Antibody variants against a DUF2249 domain-containing protein

The target was a DUF2249 domain-containing protein from Pseudomonadota: MNAGTPHIHHIDVRGLEPPEPLERVLDALETLPASDHLCMLIEREPRPLYRILAHNGYGHSTTVLPDYQYEVRIWRRAPDA

The starting antibody Fv, with each chain numbered sequentially, was: VH: QVQLQESGPGLVKPSETLSLTCTVSGFSVGLNLLHWVRQAPGKGLEWLGVIDFDGDTSYNTPFTSRLTISVDTSKNQFSLKLSSVTAADTAVYYCARLGYRRDPHWGQGTLVTVSS VL: EIVLTQSPDFQSVTPKEKVTITCRASQSLELYLHWYQQKPDQSPKLLIKHISTLESGIPSRFSGSGSGTDFTLTINSLEAEDAATYYCQQIEDYRWTFGQGTKLEIK

Structure prediction before any mutation:
Amino acid sequence: MNAGTPHIHHIDVRGLEPPEPLERVLDALETLPASDHLCMLIEREPRPLYRILAHNGYGHSTTVLPDYQYEVRIWRRAPDA
Amino acid sequence: QVQLQESGPGLVKPSETLSLTCTVSGFSVGLNLLHWVRQAPGKGLEWLGVIDFDGDTSYNTPFTSRLTISVDTSKNQFSLKLSSVTAADTAVYYCARLGYRRDPHWGQGTLVTVSS
Amino acid sequence: EIVLTQSPDFQSVTPKEKVTITCRASQSLELYLHWYQQKPDQSPKLLIKHISTLESGIPSRFSGSGSGTDFTLTINSLEAEDAATYYCQQIEDYRWTFGQGTKLEIK
Repeated sequence: MNAGTPHIHHIDVRGLEPPEPLERVLDALETLPASDHLCMLIEREPRPLYRILAHNGYGHSTTVLPDYQYEVRIWRRAPDA
Repeated sequence: QVQLQESGPGLVKPSETLSLTCTVSGFSVGLNLLHWVRQAPGKGLEWLGVIDFDGDTSYNTPFTSRLTISVDTSKNQFSLKLSSVTAADTAVYYCARLGYRRDPHWGQGTLVTVSS
Repeated sequence: EIVLTQSPDFQSVTPKEKVTITCRASQSLELYLHWYQQKPDQSPKLLIKHISTLESGIPSRFSGSGSGTDFTLTINSLEAEDAATYYCQQIEDYRWTFGQGTKLEIK
């Protein structure tokens, strides 16, 4: 049995007005363990977030869901490896 | 624990550039809104400006032509430059960050005197 | 720009009195109005955040209230250590503005 799957933390920012969704995700990243992922549920594609993530060494994957919803999975890229 | 500490020369000559650095711990400069505030002796608090997550700046109107705020993510620091200073720029300078739910955290402040 | 106007600019007060300081905003605020106490040679100290939430470690004689454009800091039984300058601050739009300050002195 292999337990190498990362722990995934979830936040739901649907229904929140800008800039609160951005504030919530960035706050969650400050405490995210390096081996874990963050998964955010949001009602519009957060394009401004993607540049911030890249600048700070994070990767992301966005899944489009029904009804104008998006699931964004975020993880810390390995340093200099 | 969130900590901010201002550093730089305490004395600056008129017409030169005032330059300060804020060294931080307990948060990432790239994930936070970063502010500078000053207070002239005997006067109130004066907001100077902010730099956001994208490096975009917004400055208080009187400072638009003289103020530069920048970030160095590799050192986890952010900086203030104020050009063409006069005696009116003598003040205690504070760095600050805006945390979750807009919870402000301040540095201890550093006095900068503009004098010949 | 959101302008904050405090009243009064200065007050000389007697211990045990109730003291009220007002802050008026040039446009409506929803939540992000804070109050600070500042003593000489110190950084501003956050007293009340989000209009009425007392910061940890602040004595219960301090309270905040208000809505819209009118906000109040109350010191319910003044103590000598409360002699200081008080500022309101808004962060509704990430451009900070401060009231001009209210200096309290003990008679």

All structures and effects described here came from computation, and none was measured in an experiment.

Round 1 tested heavy-chain F27N against the target, and the prediction was a severe impairment. F27, in CDR-H1, had only grazed target E30, yet with asparagine there the antibody could not be placed on the target reliably. So slight a contact did not explain the loss. An aromatic residue at this position often tucks into the antibody and supports the loop, a job that a small polar side chain would probably do poorly. The starting design remained the current lead.

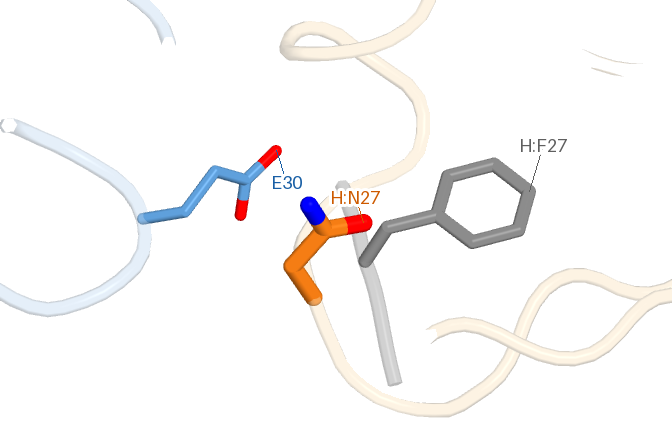
Heavy-chain F27N near target E30, overlaid on the earlier design's pose, with the old side chain in gray, the new one in orange and the target in blue. In every panel, a dashed line is a polar contact in that particular model; the text goes by what most predictions agree on, which may be fewer bonds.

In round 2, the heavy-chain R102N change was predicted to hurt binding badly. R102, in CDR-H3, had formed a salt bridge with target E23, and the variant had no dependable binding mode. Asparagine is shorter than arginine and uncharged, which suggested that the starting design relied on that charge pair to anchor the loop. The replacement was dropped.

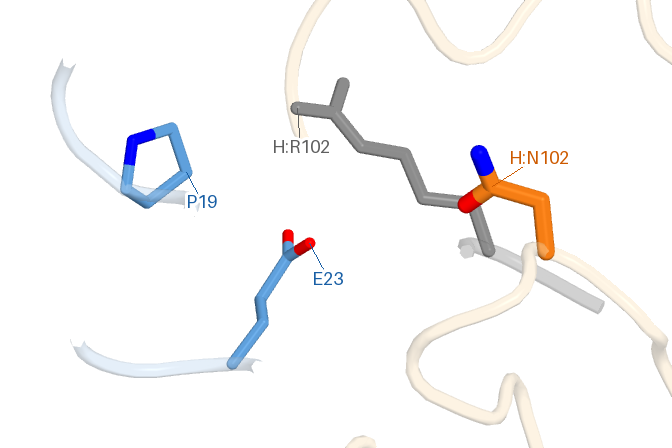
Heavy-chain R102N overlaid on the earlier design's pose, with target P19 and E23.

Round 3 brought heavy-chain F53M, which on its own appeared to disfavor binding in the model. The phenylalanine, in CDR-H2, had rested against a hydrophobic patch made of target L22, L26 and I52. With methionine, the position of the antibody became uncertain. Methionine is also hydrophobic, but its slim, flexible chain may have covered the patch less well than a broad, rigid ring. F53 stayed.

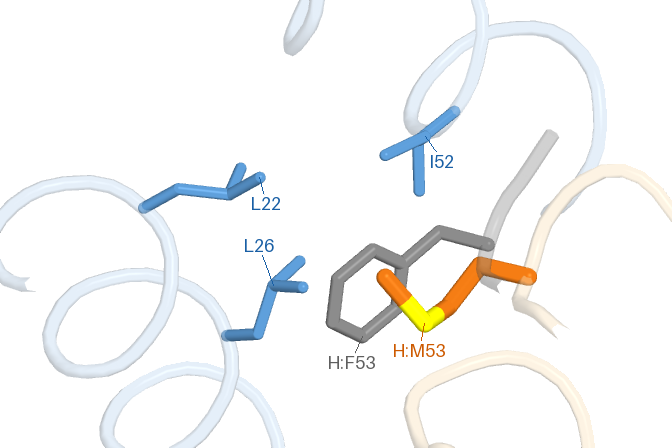
Heavy-chain F53M beside target L22, L26 and I52.

For the heavy-chain N32H variant in round 4, binding was expected to be much weaker than the current lead's. N32 had made a hydrogen bond to target E30, and no trustworthy complex emerged once it was replaced. Histidine can donate a hydrogen bond too, but its larger ring probably could not offer one from the same place and angle. The lead kept its asparagine.

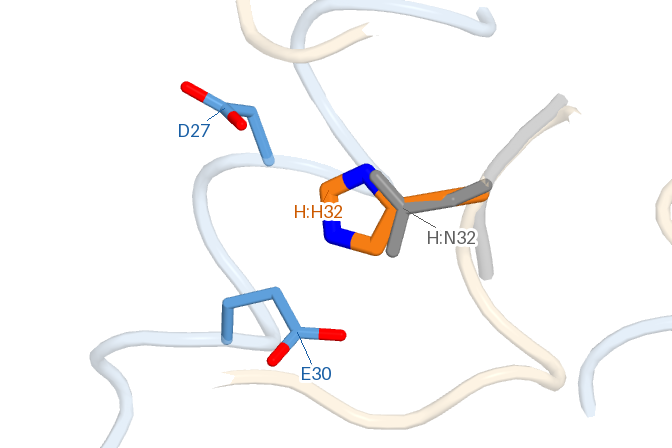
Heavy-chain N32H with target D27 and E30.

Round 5 combined heavy-chain G30R and Y100E, a pair expected to weaken the complex greatly. The backbone of G30 had hydrogen-bonded to target N56, while Y100 had lain against target R24 and D27. The variant's pose was too uncertain to reveal new contacts. Arginine may have crowded CDR-H1, or glutamate may have been repelled by the acidic target surface nearby, but the two effects could not be separated. Neither replacement was kept.

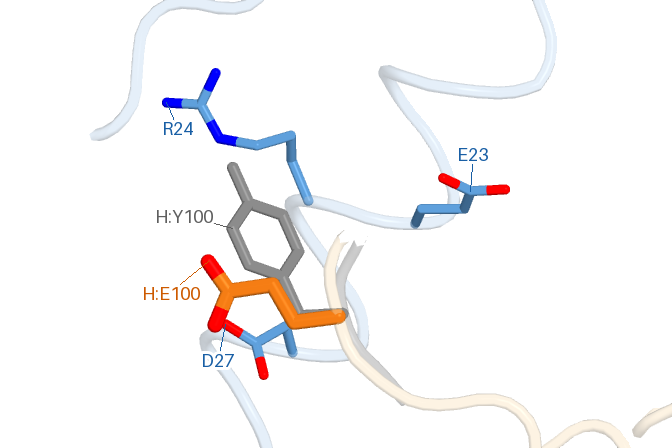
Heavy-chain Y100E overlaid on the earlier design's pose, with target E23, R24 and D27.

In round 6, heavy-chain D54L raised the computed affinity for the target. The aspartate had leaned on target R51 and formed a salt bridge with it. Leucine gave up that charge pair but still touched R51, extended its packing to target I52 and H55, and made a backbone hydrogen bond to H55. Next door, heavy-chain F53 gained a backbone hydrogen bond to target N56, while light-chain Y94 lost its hydrogen bond to target E23.

An exposed salt bridge competes with water and can be worth less than it looks. Here, a wider nonpolar contact along the target helix seemed to be the better trade. The D54L variant became the current lead.

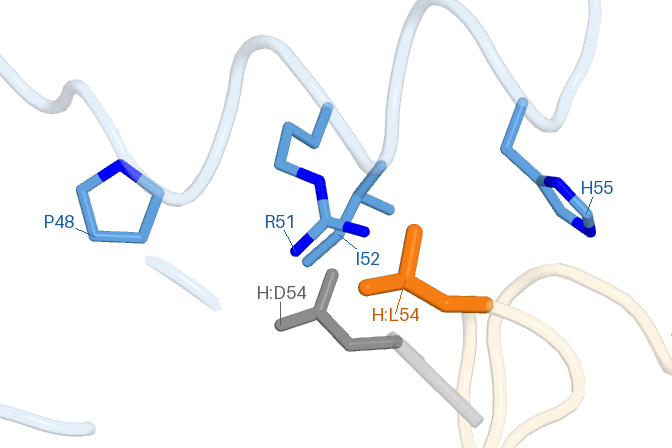
Heavy-chain D54L among target P48, R51, I52 and H55.

Round 7 tested heavy-chain G30T, and the prediction was a probable impairment. Glycine's backbone hydrogen bond to target N56 gave way to a glancing contact. Heavy-chain S28 also lost a hydrogen bond to target E30, and heavy-chain L31 exchanged its packing on target E30 for target Y58. Glycine allows backbone angles that a branched residue like threonine resists, so the replacement plausibly bent the loop away from its partners. It was not carried forward.

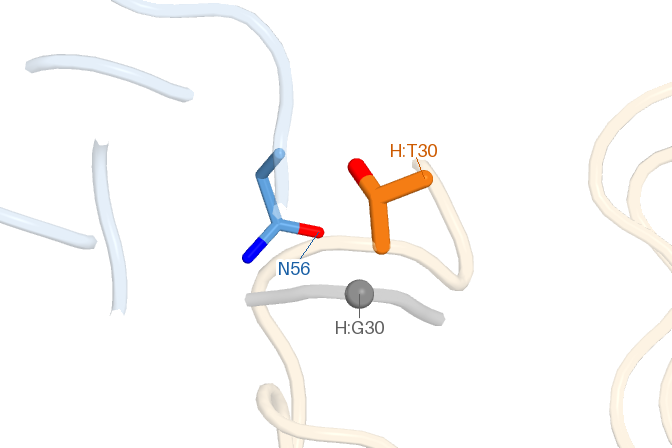
Heavy-chain G30T next to target N56.

Round 8 returned to heavy-chain F27N, now alongside L54, and the change was predicted to hurt binding severely. Where phenylalanine had only brushed target E30, asparagine hydrogen-bonded to the backbone of target L29 and L32. However, the antibody shifted on the target, and heavy-chain S28 lost a hydrogen bond to target E30. This fitted the idea that F27 held the loop in shape, and that new polar contacts could not make up for its absence. The lead was unchanged.

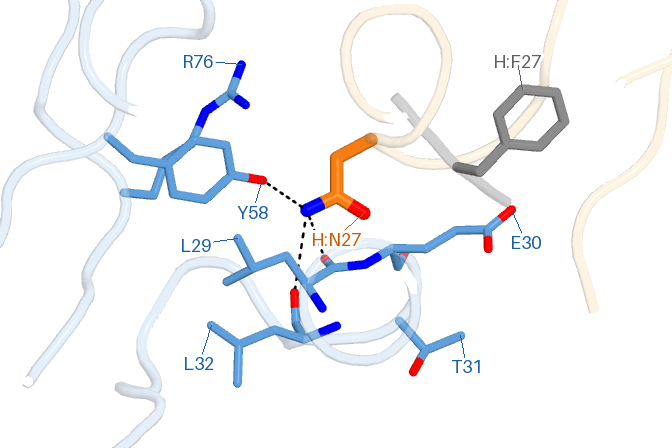
Heavy-chain F27N with the old binder overlaid on the new pose, near target residues including L29, E30 and L32.

Round 9 paired heavy-chain F53Y with light-chain R95P, and together they appeared to favor binding in the model. Tyrosine covered target L22, L26 and I52 as phenylalanine had, although the backbone hydrogen bond to target N56 was not seen in this structure. Light-chain position 95, in CDR-L3, had no lasting contact with the target before or after.

The contacts therefore did not explain the gain. Proline might have stiffened its loop, or the tyrosine hydroxyl might have suited the polar rim of the patch, but neither replacement could be credited alone. Both joined D54L in the current lead.

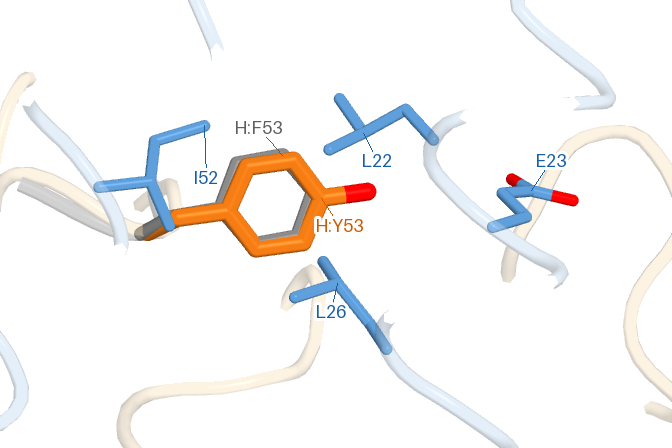
Heavy-chain F53Y with target L22, E23, L26 and I52.

For round 10's variant, carrying heavy-chain G30L and G55P, binding was expected to be far weaker than the current lead's. L30 only skimmed target N56, where glycine had made a backbone hydrogen bond, and heavy-chain S28 again lost a hydrogen bond to target E30. Position 55 went from no consistent contact to a faint one with target H55, and light-chain Y32 gained a hydrogen bond to target E20. The losses echoed G30T and cast suspicion on position 30, though proline could also have strained CDR-H2. Both glycines were retained.

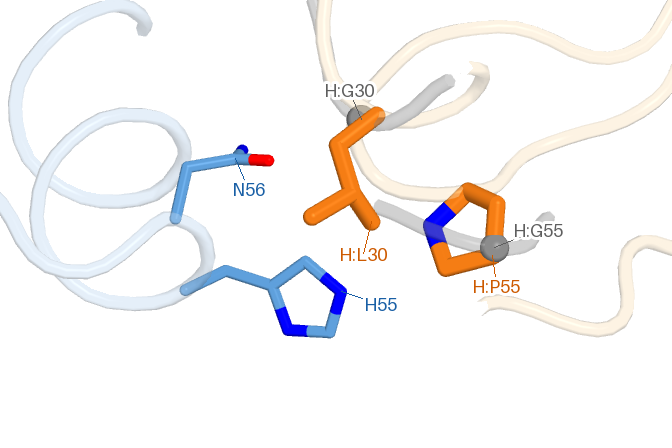
Heavy-chain G30L and G55P beside target H55 and N56.

In round 11, heavy-chain R101Y was expected to strengthen the complex. The arginine, in CDR-H3, had lain against target E20 and formed a salt bridge with it, while its backbone hydrogen-bonded to target E23. Tyrosine lost the salt bridge but preserved the other contacts and added packing against target P19. Heavy-chain Y100 stopped packing against target E23.

Aromatic rings sit well against proline, and that contact may have outweighed the lost charge pair, much as leucine's packing seemed to at heavy-chain position 54. R101Y was added to the current lead.

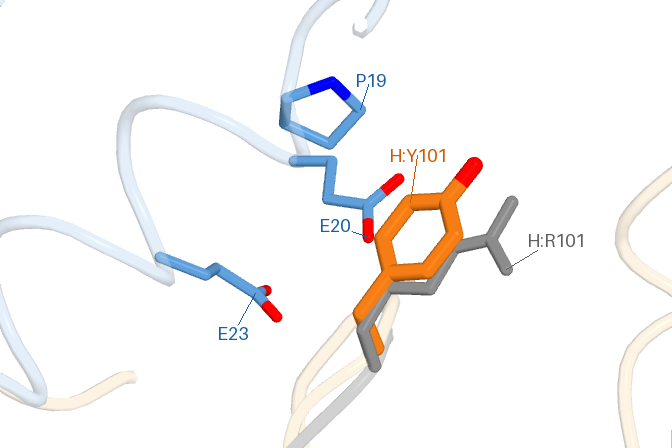
Heavy-chain R101Y with target P19, E20 and E23.

In round 12, light-chain E30R left the computed affinity about where it was. Neither side chain at this CDR-L1 position made a persistent contact with the target. A positive charge might seem a natural match for an acidic surface, but this one was probably too distant to matter. The lead kept its glutamate.

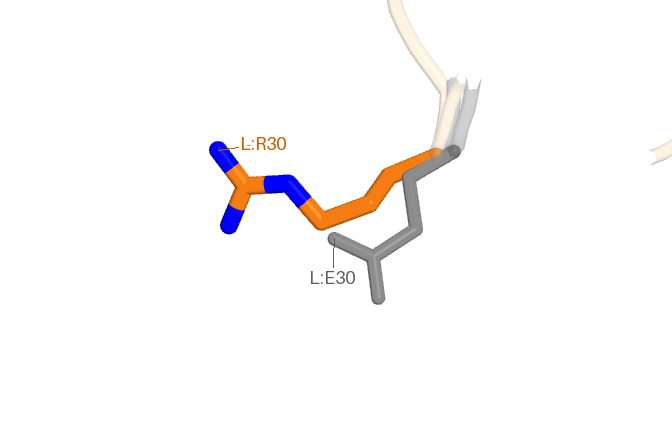
Light-chain E30R, with no target residue near enough to be drawn.

Round 13 tested heavy-chain R102N on the current lead, and the prediction was a probable wash. By this point, R102 lay along target E23, L26 and D27, with a backbone hydrogen bond to E23 and a salt bridge to D27. Asparagine kept the backbone bond and hydrogen-bonded to D27, while heavy-chain L31 picked up a contact with target L26.

The same replacement had been very costly in round 2. The changes accepted since then had presumably made the interface less dependent on this arginine, a reminder that a residue's value depends on the design around it. With no gain from the replacement, R102 stayed.

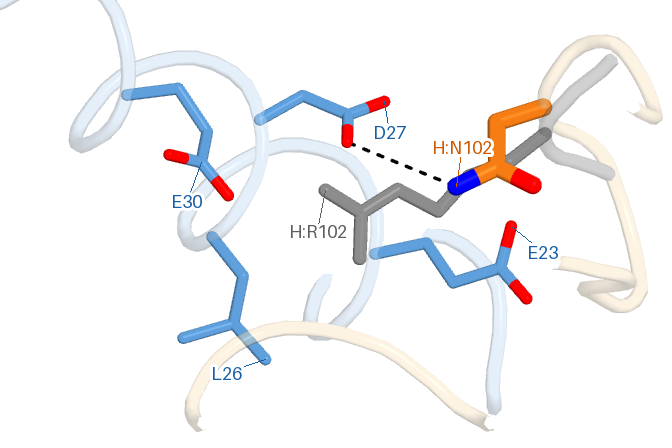
Heavy-chain R102N with target E23, L26, D27 and E30.

In round 14, the combined heavy-chain S28H and Y100V change was predicted to be neutral for binding. Histidine reproduced serine's backbone and side-chain hydrogen bonds to target E30. Valine, like tyrosine, touched target P19 and made a backbone hydrogen bond to target E23. Both positions worked partly through the main chain, which may explain why such different side chains were tolerated together. The pair was not adopted.

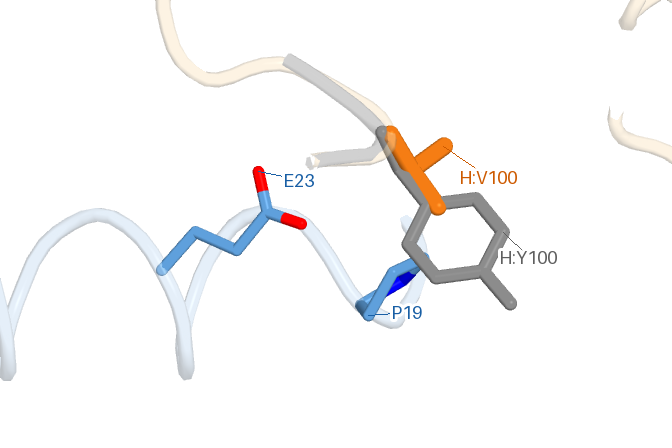
Heavy-chain Y100V beside target P19 and E23.

Round 15 brought heavy-chain Y53G, which on its own appeared to disfavor binding strongly in the model. In the current lead, Y53 covered target L22, L26 and I52 and showed the backbone hydrogen bond to target N56. Glycine lost all of these, making only a backbone hydrogen bond to target H55, and heavy-chain S28 lost a hydrogen bond to target E30. Together with F53M, this suggested that the patch needed a large side chain, preferably aromatic. Y53 was kept.

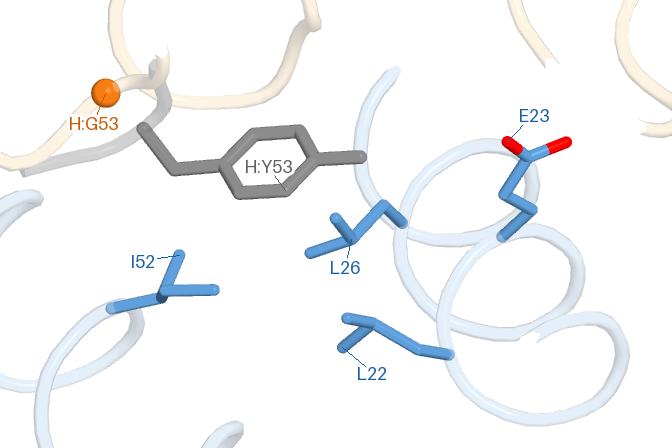
Heavy-chain Y53G with target L22, E23, L26 and I52.

For the heavy-chain G99L variant in round 16, binding was expected to be on par with the current lead's. Glycine had scarcely reached target E23, whereas leucine packed against it, and heavy-chain L31 gained a contact with target L26. The extra contact brought no clear benefit, perhaps because a nonpolar side chain gains little from covering a charged one. The lead stayed as it was.

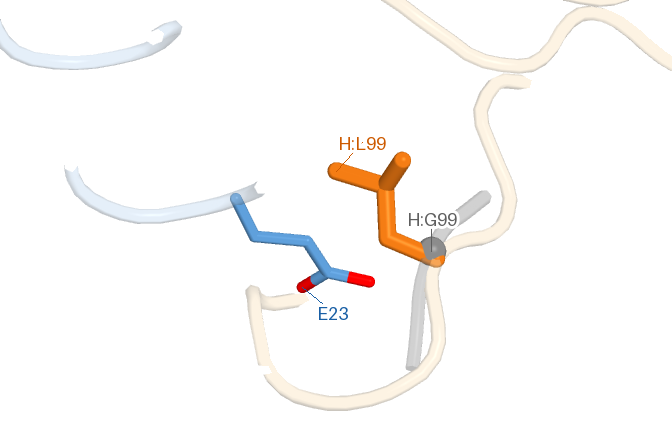
Heavy-chain G99L next to target E23.

In round 17, heavy-chain G99S was expected to leave the strength of the complex essentially unchanged. Serine, like glycine, made only marginal contact with target E23. With glycine, leucine and serine all faring alike, the side chain here seemed to matter little, and G99 was retained.

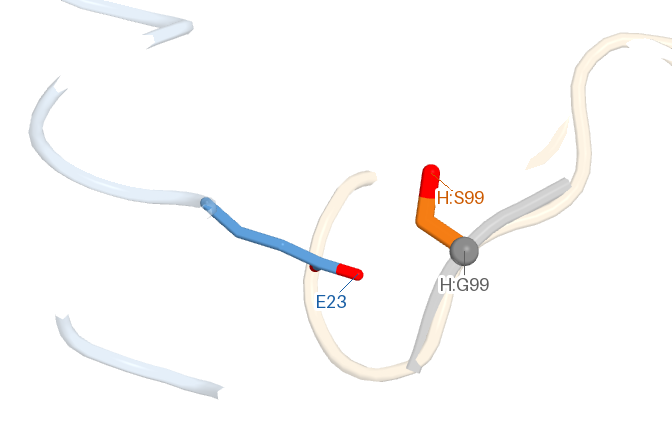
Heavy-chain G99S next to target E23.

The best design overall was the lead from round 11, carrying heavy-chain F53Y, D54L and R101Y and light-chain R95P. It was predicted to bind far better than the starting design, and its interface was modelled with confidence.

Its sequence was: VH: QVQLQESGPGLVKPSETLSLTCTVSGFSVGLNLLHWVRQAPGKGLEWLGVIDYLGDTSYNTPFTSRLTISVDTSKNQFSLKLSSVTAADTAVYYCARLGYYRDPHWGQGTLVTVSS VL: EIVLTQSPDFQSVTPKEKVTITCRASQSLELYLHWYQQKPDQSPKLLIKHISTLESGIPSRFSGSGSGTDFTLTINSLEAEDAATYYCQQIEDYPWTFGQGTKLEIK

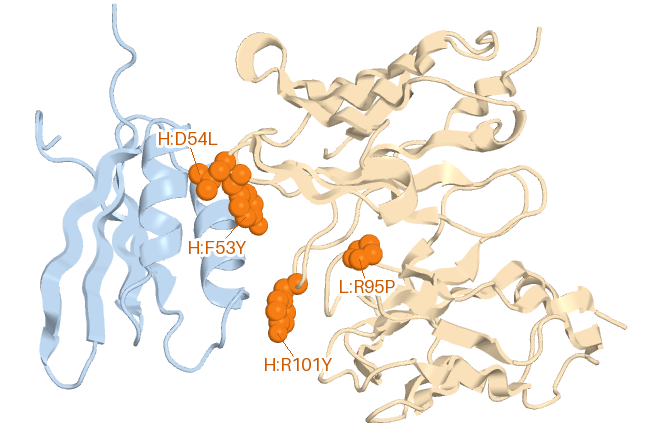
The whole final complex, with the target in pale blue, the binder in pale orange and the side chains that differ from the start as orange spheres.

The predictions favored a binder that gripped the target's helices through its heavy-chain loops. In CDR-H2, that meant an aromatic ring at position 53 over target L22, L26 and I52, and leucine at 54 against target R51, I52 and H55. In CDR-H3, it meant tyrosine at 101 against target P19 and E20, with the backbone of residues 100 to 102 hydrogen-bonding to target E23. At both 54 and 101, broader packing was preferred to a salt bridge. Arginine was the safer choice at 102, although asparagine served about as well in the improved design.

In CDR-H1, the predictions favored keeping F27, G30 and N32, in a loop that hydrogen-bonded to target E30 and N56. Heavy-chain positions 28 and 100, tested together, tolerated change, as did heavy-chain 99 and light-chain 30. Light-chain P95 was favored only as part of a pair. The choices to avoid, on these predictions, were all in the heavy chain: asparagine at 27, a larger residue in place of glycine at 30, histidine at 32, and loss of the ring at 53.